The target is a TIL domain-containing protein from the beetle Zophobas morio, and the sequence shown may be just one domain of it. The binding site combines short strands with several loops, and the binder is a nanobody (VHH).

Target sequence: MDYKFILFLILFSIIWKTSTAIECGENEEPTDCLDPCLPTCLQPYHVTCNFFVCNEGCQCKPGFLRSGPGESCIAPTECGAYCLENQEYTSCGSECPDTCTLRNQKCTDNCVMGCYCKKNYILDWLMGECILEESCFLAS

Starting nanobody: EVQLQASGGGLVQAGGSLRLSCAASRSISRILYTGWYRQAPGKQRELVASIIINGRIKYPDSVKGRFAISRDNAENTVYLQMNSLKPEDTAVYYCNTYIDERTAFWGQGTQVTVSS

Structure prediction before any mutation:
Amino acid sequence: MDYKFILFLILFSIIWKTSTAIECGENEEPTDCLDPCLPTCLQPYHVTCNFFVCNEGCQCKPGFLRSGPGESCIAPTECGAYCLENQEYTSCGSECPDTCTLRNQKCTDNCVMGCYCKKNYILDWLMGECILEESCFLAS
Amino acid sequence: EVQLQASGGGLVQAGGSLRLSCAASRSISRILYTGWYRQAPGKQRELVASIIINGRIKYPDSVKGRFAISRDNAENTVYLQMNSLKPEDTAVYYCNTYIDERTAFWGQGTQVTVSS
Repeated sequence: MDYKFILFLILFSIIWKTSTAIECGENEEPTDCLDPCLPTCLQPYHVTCNFFVCNEGCQCKPGFLRSGPGESCIAPTECGAYCLENQEYTSCGSECPDTCTLRNQKCTDNCVMGCYCKKNYILDWLMGECILEESCFLAS
Repeated sequence: EVQLQASGGGLVQAGGSLRLSCAASRSISRILYTGWYRQAPGKQRELVASIIINGRIKYPDSVKGRFAISRDNAENTVYLQMNSLKPEDTAVYYCNTYIDERTAFWGQGTQVTVSS
């Protein structure tokens, strides 16, 4: 039995094992079709996303969401620690908050946990940033 | 249905420039937002430029001053001018567009490779 051949197979297996799979972080799982429009703590709103090409990657396990785009996966009740300076956590926010471009929408009474604009702030658009309300029509 | 196509990628030496374009397969009556994103192998997709209908433009610090987003309203095409390219800019570049606040379209990406 040629032990050099056996050693090559073992080394090949070790090398292949370390380079074959995407390692996902805590509370993540691999997926063949990563949805780029999943809600986050900072952007808890649902949008319809027409995605042409599936990309593999890591998504949050069921019951978790990202604290922000490209950030770690956490429990929704923990979003408050990640809210931005102009945001605050609520366990019962609107699915259709007011934005500079769209006001007084009617949607379901379902509560959505996440970070929402503080008083006197408003989203410049649904997936944008919380800005001062008086800034809605100012170019930056 | 609307499909976006990002194009203009390629191989370029460090310090070089590329101009990417994001075009729709058919006419879109209104574009609320266009974003350019990139994804390098083993990394999360990240925003590199965006423009909304009111003219507000956003860049992350990693590309500010080197990348410029612009919009041709007559052709409903959005461009990303990339100057002073670095090897760390190597990625697949994607664009998306929102036609209203809840409806997004994504498209196939274009590979950008920056050699040292």

The site includes the target's strand residues Thr48, Cys49 and Asn50, along with loops bearing nonpolar Val47, Trp125 and Met127, polar Thr99 and Thr101, and acidic Asp124 and Glu129. Numbering is sequential along each chain and follows no antibody scheme. All structures and binding effects here are model predictions, so experiments might show something different.

Each mutant is made from the best design so far, called the template, and compared with it. Substitutions are always in the nanobody.

Problem: What happens to the starting design when Thr34 goes to Ser in CDR1, Arg56 to Lys in CDR2 and Ile99 to Val in CDR3?

Solution: Computed binding goes up, and this mutant becomes the template. Arg56 forms a salt bridge with target Asp124 and a hydrogen bond to the backbone of Leu138, whereas Lys56 pairs with target Glu129. Positions 34 and 99 have no lasting contact before or after. The new charge pairing is a plausible cause, but the three substitutions cannot be separated.

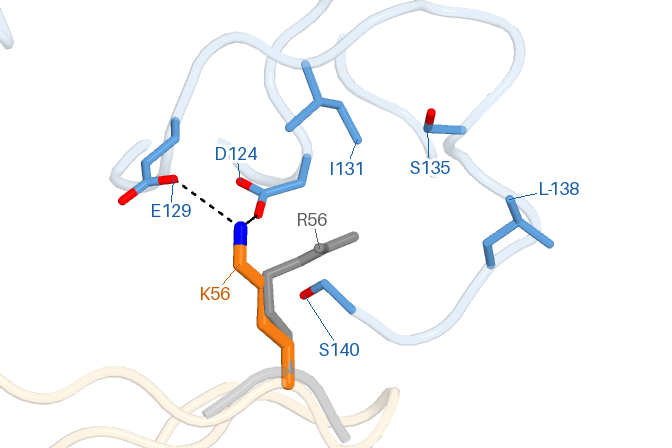
Arg56 to Lys, with the old side chain gray, the new one orange, and target residues including Asp124, Glu129 and Leu138 blue. In every panel, a dashed line is a polar contact in that particular model; the text counts only contacts that most of the models share.

Problem: How does a mutant fare with Leu32 to Gln in CDR1, Lys58 to Glu in CDR2 and Ala104 to Ser in CDR3?

Solution: It is superior by the score, and all three substitutions carry forward. Gln32 rests against target Trp125 as leucine does, and Ser104 keeps the backbone hydrogen bonds to target Thr48 and Asn50. Glu58 replaces a salt bridge to target Glu129 with a nearby like charge, ordinarily a cost. Elsewhere, binder Arg102, Thr103 and Trp106 gain packing on target Val47, Thr48 and Phe51, while binder Tyr94, Glu101 and Phe105 lose some. CDR3 may sit better along the strand.

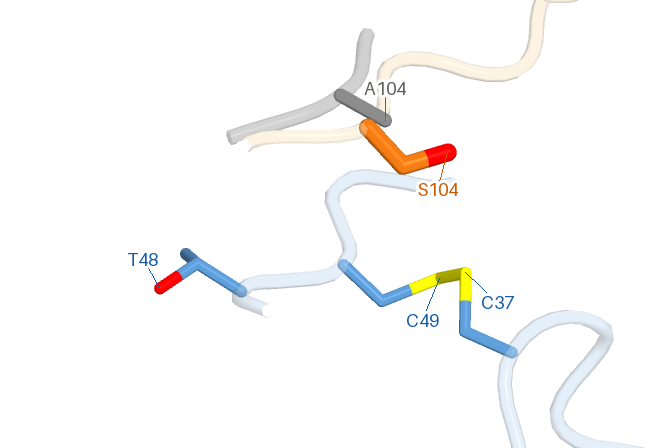
Ala104 to Ser beside target Cys37, Thr48 and Cys49.

Problem: What is the effect of returning Glu58 to Lys on its own?

Solution: The predicted effect is negative, so Glu58 stays. Lysine restores the salt bridge to target Glu129, and some packing appears elsewhere, but binder Thr103 and Trp106 lose their contacts with target Thr48 and Phe51. With Lys56 already serving Glu129 in the template, a second lysine may add too little to offset those losses. An attractive charge pair has to be judged with the rest of the interface.

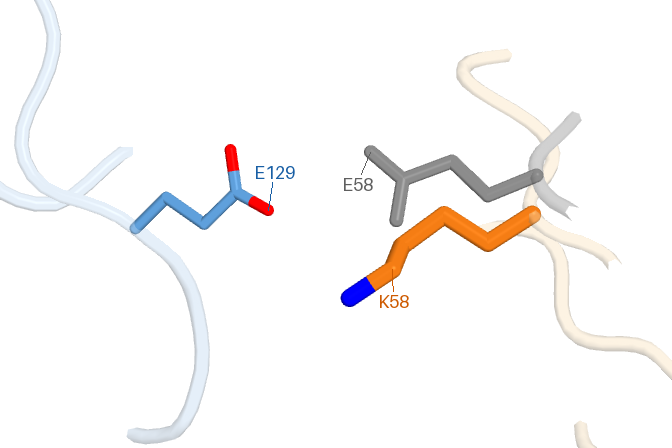
Glu58 to Lys near target Glu129.

Problem: What follows from Tyr33 to Arg in CDR1, together with Tyr98 to Phe and Thr103 to Val in CDR3?

Solution: Computed binding goes down sharply, and the template stands. In the template, Tyr33 lies against target Trp125, Tyr98 against Val47, Trp125 and Met127, and Thr103 against Thr48. The mutant cannot be placed reliably, so its contacts are unknown. It brings a charge to a nonpolar patch and removes two hydroxyls, any of which could matter.

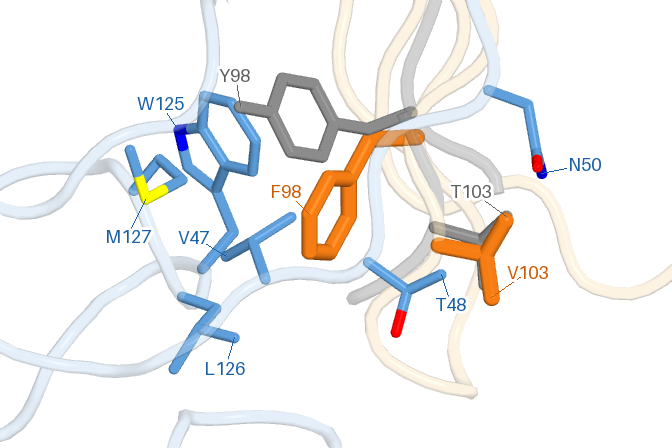
Tyr98 to Phe and Thr103 to Val, with target Val47, Thr48, Trp125 and Met127.

Problem: How does Phe105 to Lys, in CDR3, compare with the template?

Solution: It is far inferior by the score and is dropped. Lysine still touches target Asn50, but binder Glu101 loses its hydrogen bonds to target Thr99 and Thr101. New contacts, including a hydrogen bond from binder Gln39 to target Asn55, do not compensate. The phenyl ring may help hold CDR3 in shape in a way that a flexible, charged chain cannot.

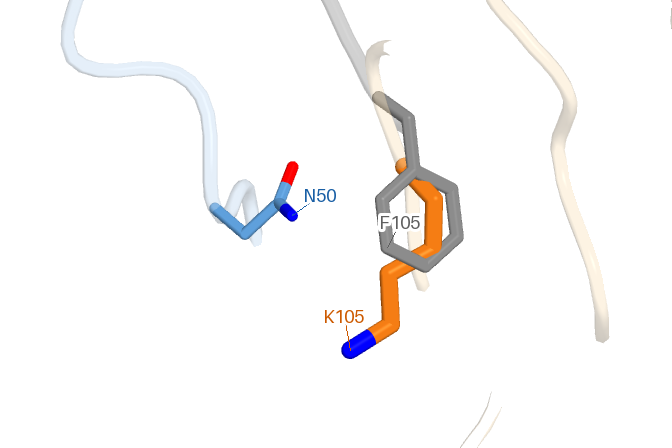
Phe105 to Lys next to target Asn50.

Problem: Suppose Tyr33 goes to Phe, Tyr98 to Met and Ser104 to Ile. What is predicted?

Solution: The combination is computed to be highly unfavorable and is not kept. No dependable bound structure emerges. Both tyrosines that meet target Trp125 lose their hydroxyls, and one loses its ring. Isoleucine also adds bulk where the binder's backbone pairs with target Thr48 and Asn50. Greater hydrophobicity alone does not appear to suit this site.

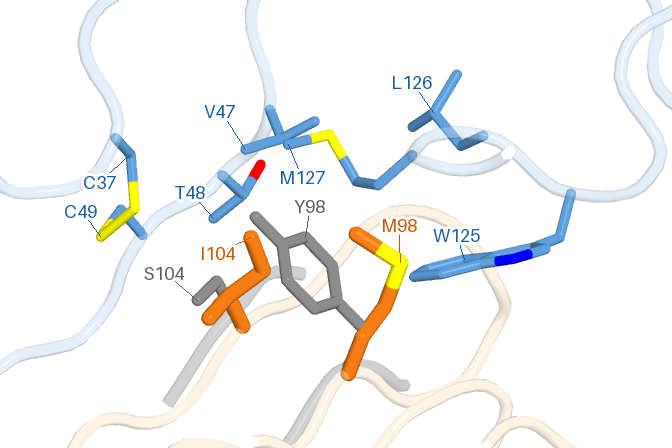
Ser104 to Ile and Tyr98 to Met, with target Val47, Cys49, Trp125 and Met127.

Problem: What does Glu101 to Pro do in CDR3?

Solution: Computed binding goes down, and glutamate is retained. Glu101 hydrogen-bonds to target Thr99, Thr101 and the backbone of Leu126, while proline only grazes Leu102 and Gln105. Binder Gln32 and Asp100 pick up hydrogen bonds to target Thr101, but binder Arg102 loses its bonds to the backbone of target His46 and Glu95. Proline has no polar side chain and restricts the backbone, which probably disturbs its neighbour too.

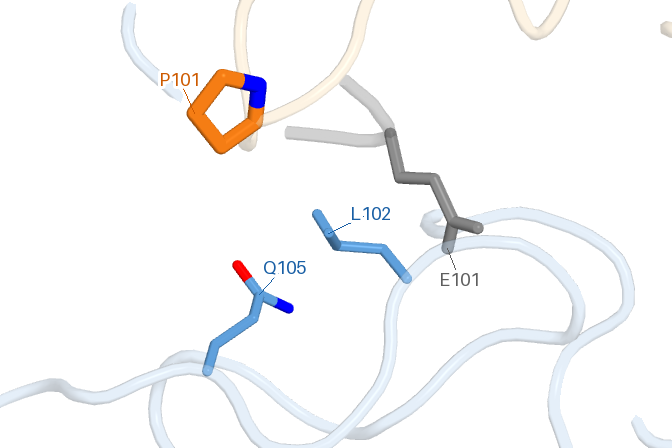
Glu101 to Pro near target Leu102 and Gln105, with the template laid onto the mutant's pose.

Problem: What comes of Gln32 to Tyr and Tyr33 to Ile in CDR1, plus Asp100 to Leu in CDR3?

Solution: The predicted effect is strongly negative, leaving the template unchanged. Gln32 and Tyr33 both lean on target Trp125, while Asp100 just brushes Leu102. The mutant's position is uncertain. Moving the aromatic ring one residue along may spoil the fit around the tryptophan, though losing the aspartate could also contribute.

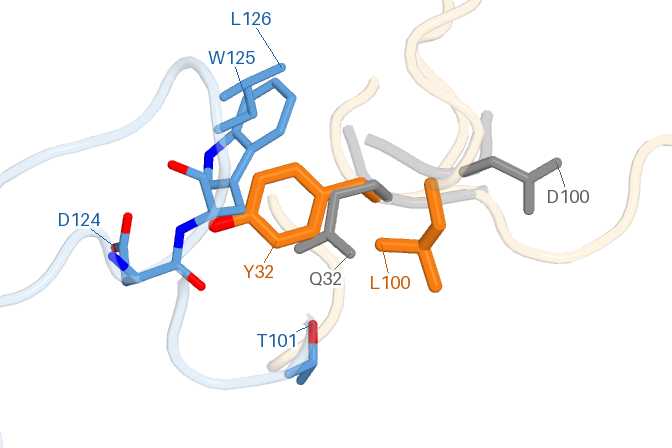
Gln32 to Tyr and Asp100 to Leu, overlaid on the template's pose near target Thr101, Trp125 and Leu126.

Problem: Which way does the prediction move with Tyr33 to Trp, Thr103 to Ile and Phe105 to Tyr?

Solution: Computed binding goes down steeply, so none is adopted. The original residues touch target Trp125, Thr48 and Asn50, respectively, and the mutant has no trustworthy placement. Every replacement is larger, so crowding is one possible reason. Keeping positions 33 and 105 aromatic is not sufficient in this combination.

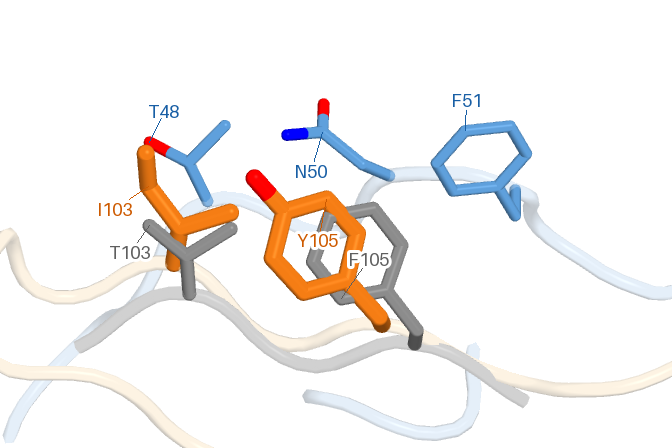
Thr103 to Ile and Phe105 to Tyr beside target Thr48, Asn50 and Phe51.

Problem: How do Gln32 to Lys, Tyr33 to Gln and Glu101 to Pro perform together?

Solution: This mutant is far inferior by the score and is set aside. Its contacts cannot be assigned with confidence. It removes both the ring that meets target Trp125 from CDR1 and the carboxylate that bonds to target Thr99 and Thr101. Proline alone costs less, which suggests that the CDR1 substitutions add to the damage.

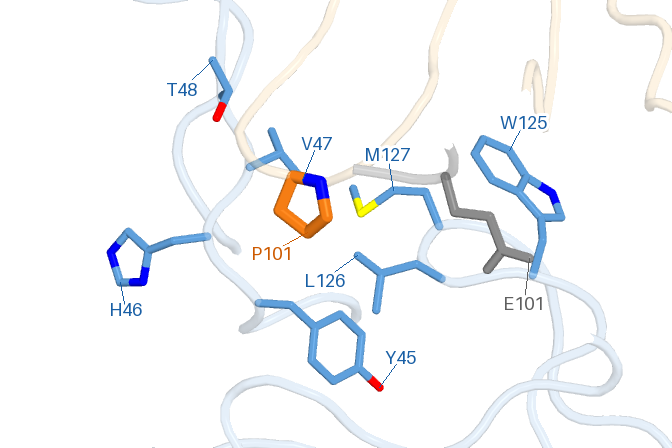
Glu101 to Pro, overlaid on the template's pose, with target His46, Val47, Trp125 and Leu126.

Problem: What is expected from Gln32 to Trp, Ile52 to Tyr and Tyr98 to Leu, one in each CDR?

Solution: They are computed to be very unfavorable, and the template is unchanged. All three original side chains touch target Trp125. No convincing complex is found for the mutant, but two larger rings might crowd the tryptophan, while leucine might cover target Val47 and Met127 less fully than tyrosine.

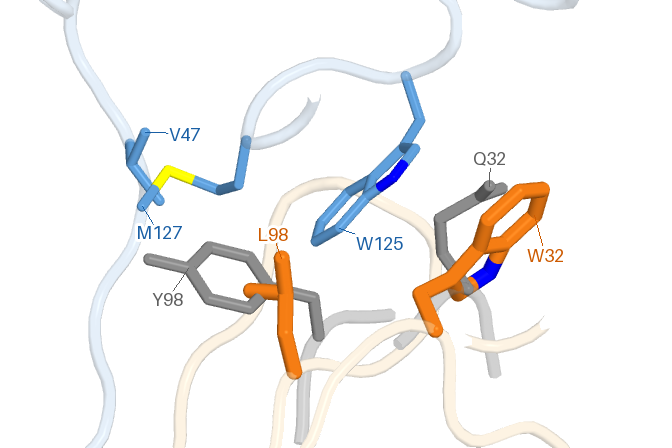
Tyr98 to Leu and Gln32 to Trp around target Val47, Trp125 and Met127.

Problem: What if Gln32 goes to Ser, Tyr33 to Glu and Phe105 to Ile?

Solution: The predicted effect is large and negative, so the mutant is discarded. The template uses these positions to contact target Trp125 and Asn50, and the mutant's arrangement is unresolved. Serine has less reach, glutamate is costly to bury against tryptophan, and isoleucine lacks a flat ring. Their individual shares are unknown.

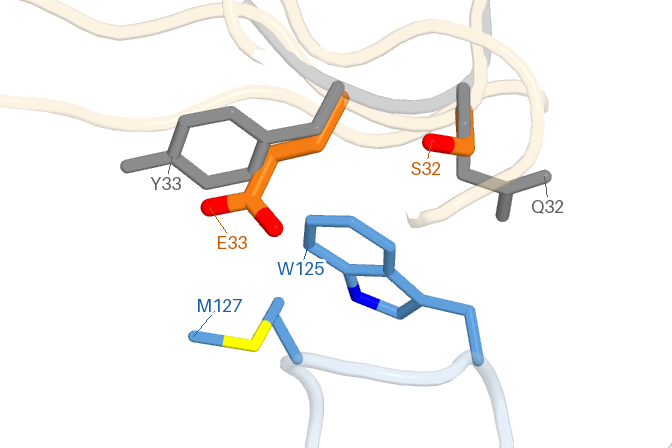
Gln32 to Ser and Tyr33 to Glu, placed on the template's pose beside target Trp125 and Met127.

Problem: How does the design respond to Lys56 to Arg, Glu58 to Ser and Ser104 to Arg?

Solution: Computed binding goes down a long way, and nothing carries forward. In the template, Lys56 pairs with target Glu129, Glu58 sits near that same acid, and Ser104 lies along the target strand. The mutant yields no reliable geometry. Because Arg56 is accommodated in the starting design, a bulky arginine at 104 is a reasonable suspect, though it is not tested alone.

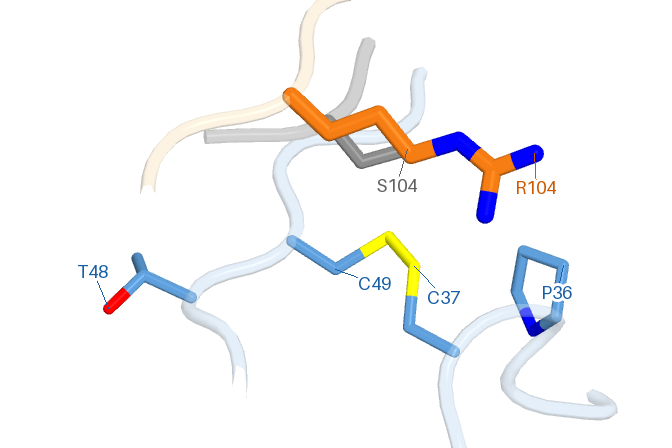
Ser104 to Arg near target Pro36, Cys37, Thr48 and Cys49.

Problem: What does the single substitution Tyr98 to Arg do?

Solution: It is computed to be strongly unfavorable, and tyrosine stays. Tyr98 spans target Val47, Trp125 and Met127, and with arginine there the nanobody has no well-defined position on the target. This time the loss belongs to one residue. The nonpolar patch probably needs a broad ring and offers little to offset a buried charge.

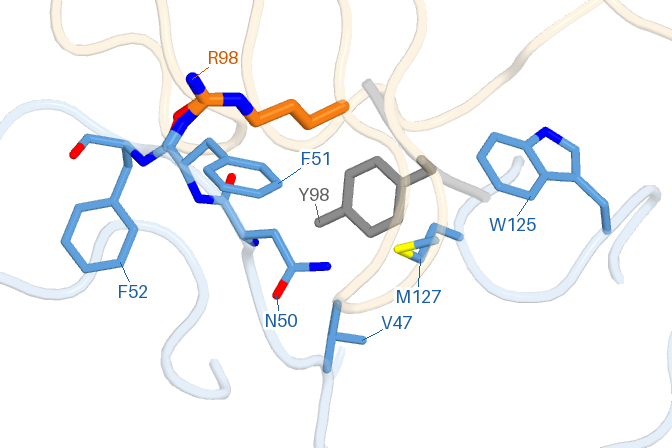
Tyr98 to Arg among target Val47, Asn50, Trp125 and Met127.

Problem: What results from combining Tyr33 to Asp in CDR1 with Ile52 to Val and Glu58 to Ser in CDR2?

Solution: By the score the mutant is much inferior, and it is not retained. Tyr33 and Ile52 both contact target Trp125, and both replacements are shorter, one of them charged. The new contacts are uncertain, but lost packing may outweigh any relief from removing the like charge near target Glu129.

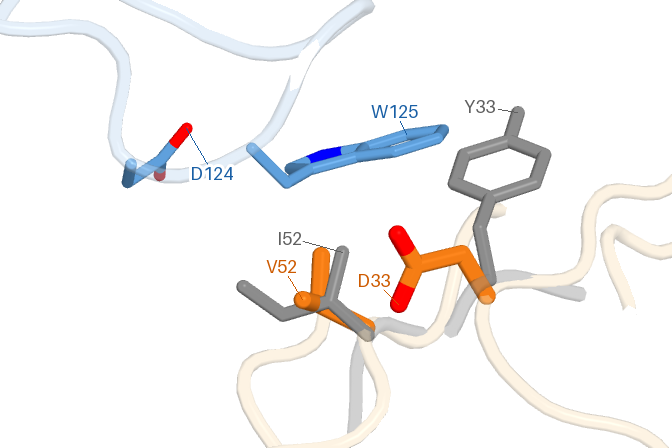
Ile52 to Val and Tyr33 to Asp, laid onto the template's pose near target Asp124 and Trp125.

Problem: Where do Ile52 to Val, Tyr98 to Arg and Arg102 to Asp leave the design?

Solution: The predicted effect is heavily negative, and the template holds. In CDR3, Arg102 hydrogen-bonds to the backbone of target His46 and Glu95 and lies across Val47 and Leu126. Aspartate has neither its reach nor its side-chain donors, and valine shortens a residue facing target Trp125. No credible complex is modelled. Since Tyr98 to Arg causes a large loss alone, the cost of the other two remains open.

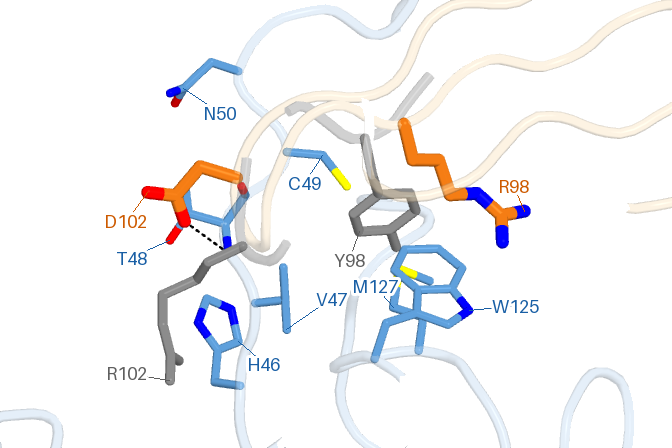
Arg102 to Asp and Tyr98 to Arg, with target His46, Val47, Thr48, Trp125 and Met127.

Problem: How does Tyr33 to Arg fare by itself?

Solution: Computed binding goes down markedly, so Tyr33 remains. Arginine still lies against target Trp125, and binder Arg102 merely trades packing on target Val47 for Cys96. These small shifts do not explain so large a loss. Tyrosine may match the tryptophan's surface better, or be easier to remove from water than a charged group.

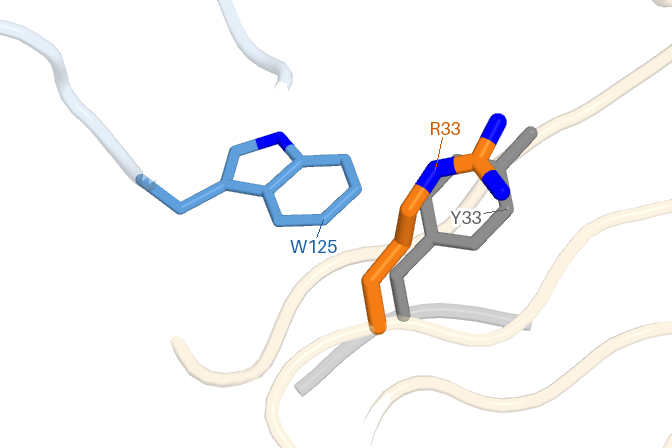
Tyr33 to Arg against target Trp125.

Problem: What is the effect of Ser104 to Thr in CDR3?

Solution: It is computed to be favorable, and the mutant becomes the template. Threonine preserves the backbone hydrogen bonds with target Thr48 and Asn50 and adds packing against Cys49. Its extra methyl group seems to fill a small space beside the strand. The mutants carrying isoleucine or arginine here are consistent with a size limit, although both contain other substitutions.

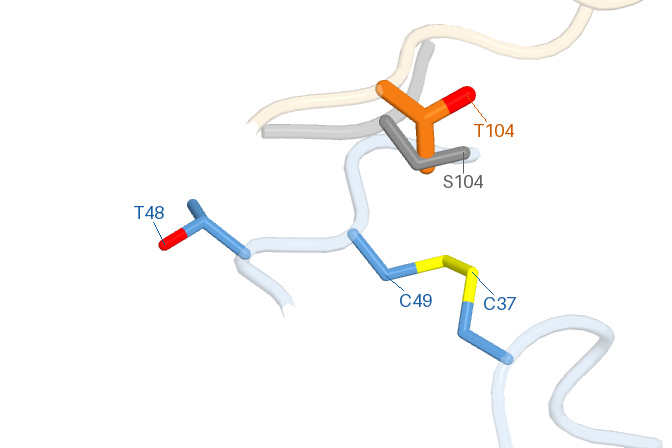
Ser104 to Thr beside target Cys37, Thr48 and Cys49.

This mutant is the best design overall, far superior to the start by the score, and its interface is predicted with confidence. It carries Leu32 to Gln, Thr34 to Ser, Arg56 to Lys, Lys58 to Glu, Ile99 to Val and Ala104 to Thr.

Final nanobody: EVQLQASGGGLVQAGGSLRLSCAASRSISRIQYSGWYRQAPGKQRELVASIIINGKIEYPDSVKGRFAISRDNAENTVYLQMNSLKPEDTAVYYCNTYVDERTTFWGQGTQVTVSS

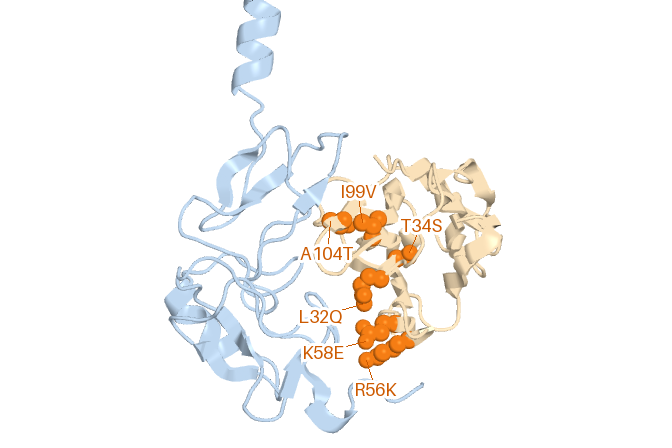
The final complex, with the target pale blue, the binder pale orange, and side chains that differ from the start as orange spheres.

The predictions favor a binder that surrounds target Trp125. Binder Tyr33 and Tyr98 supply aromatic rings there, supported by Gln32 and Ile52, and Tyr98 also covers target Val47 and Met127. Every mutant that replaces either tyrosine fares much worse, although only arginine is tested alone at each.

They also favor backbone pairing with target Thr48 and Asn50 through binder Arg102, Thr104 and framework Trp106. Position 104 does best with a small side chain, threonine ahead of serine, and position 105 with phenylalanine over lysine. Binder Glu101 supplies a carboxylate for target Thr99 and Thr101, while Arg102 offers a long hydrogen-bond donor to the target's backbone. Near target Glu129, the preferred arrangement is binder Lys56 with Glu58.

The changes to avoid, by these predictions, are arginine at 33 or 98, lysine at 105, proline at 101, a second lysine at 58 and, less certainly, bulky side chains at 104.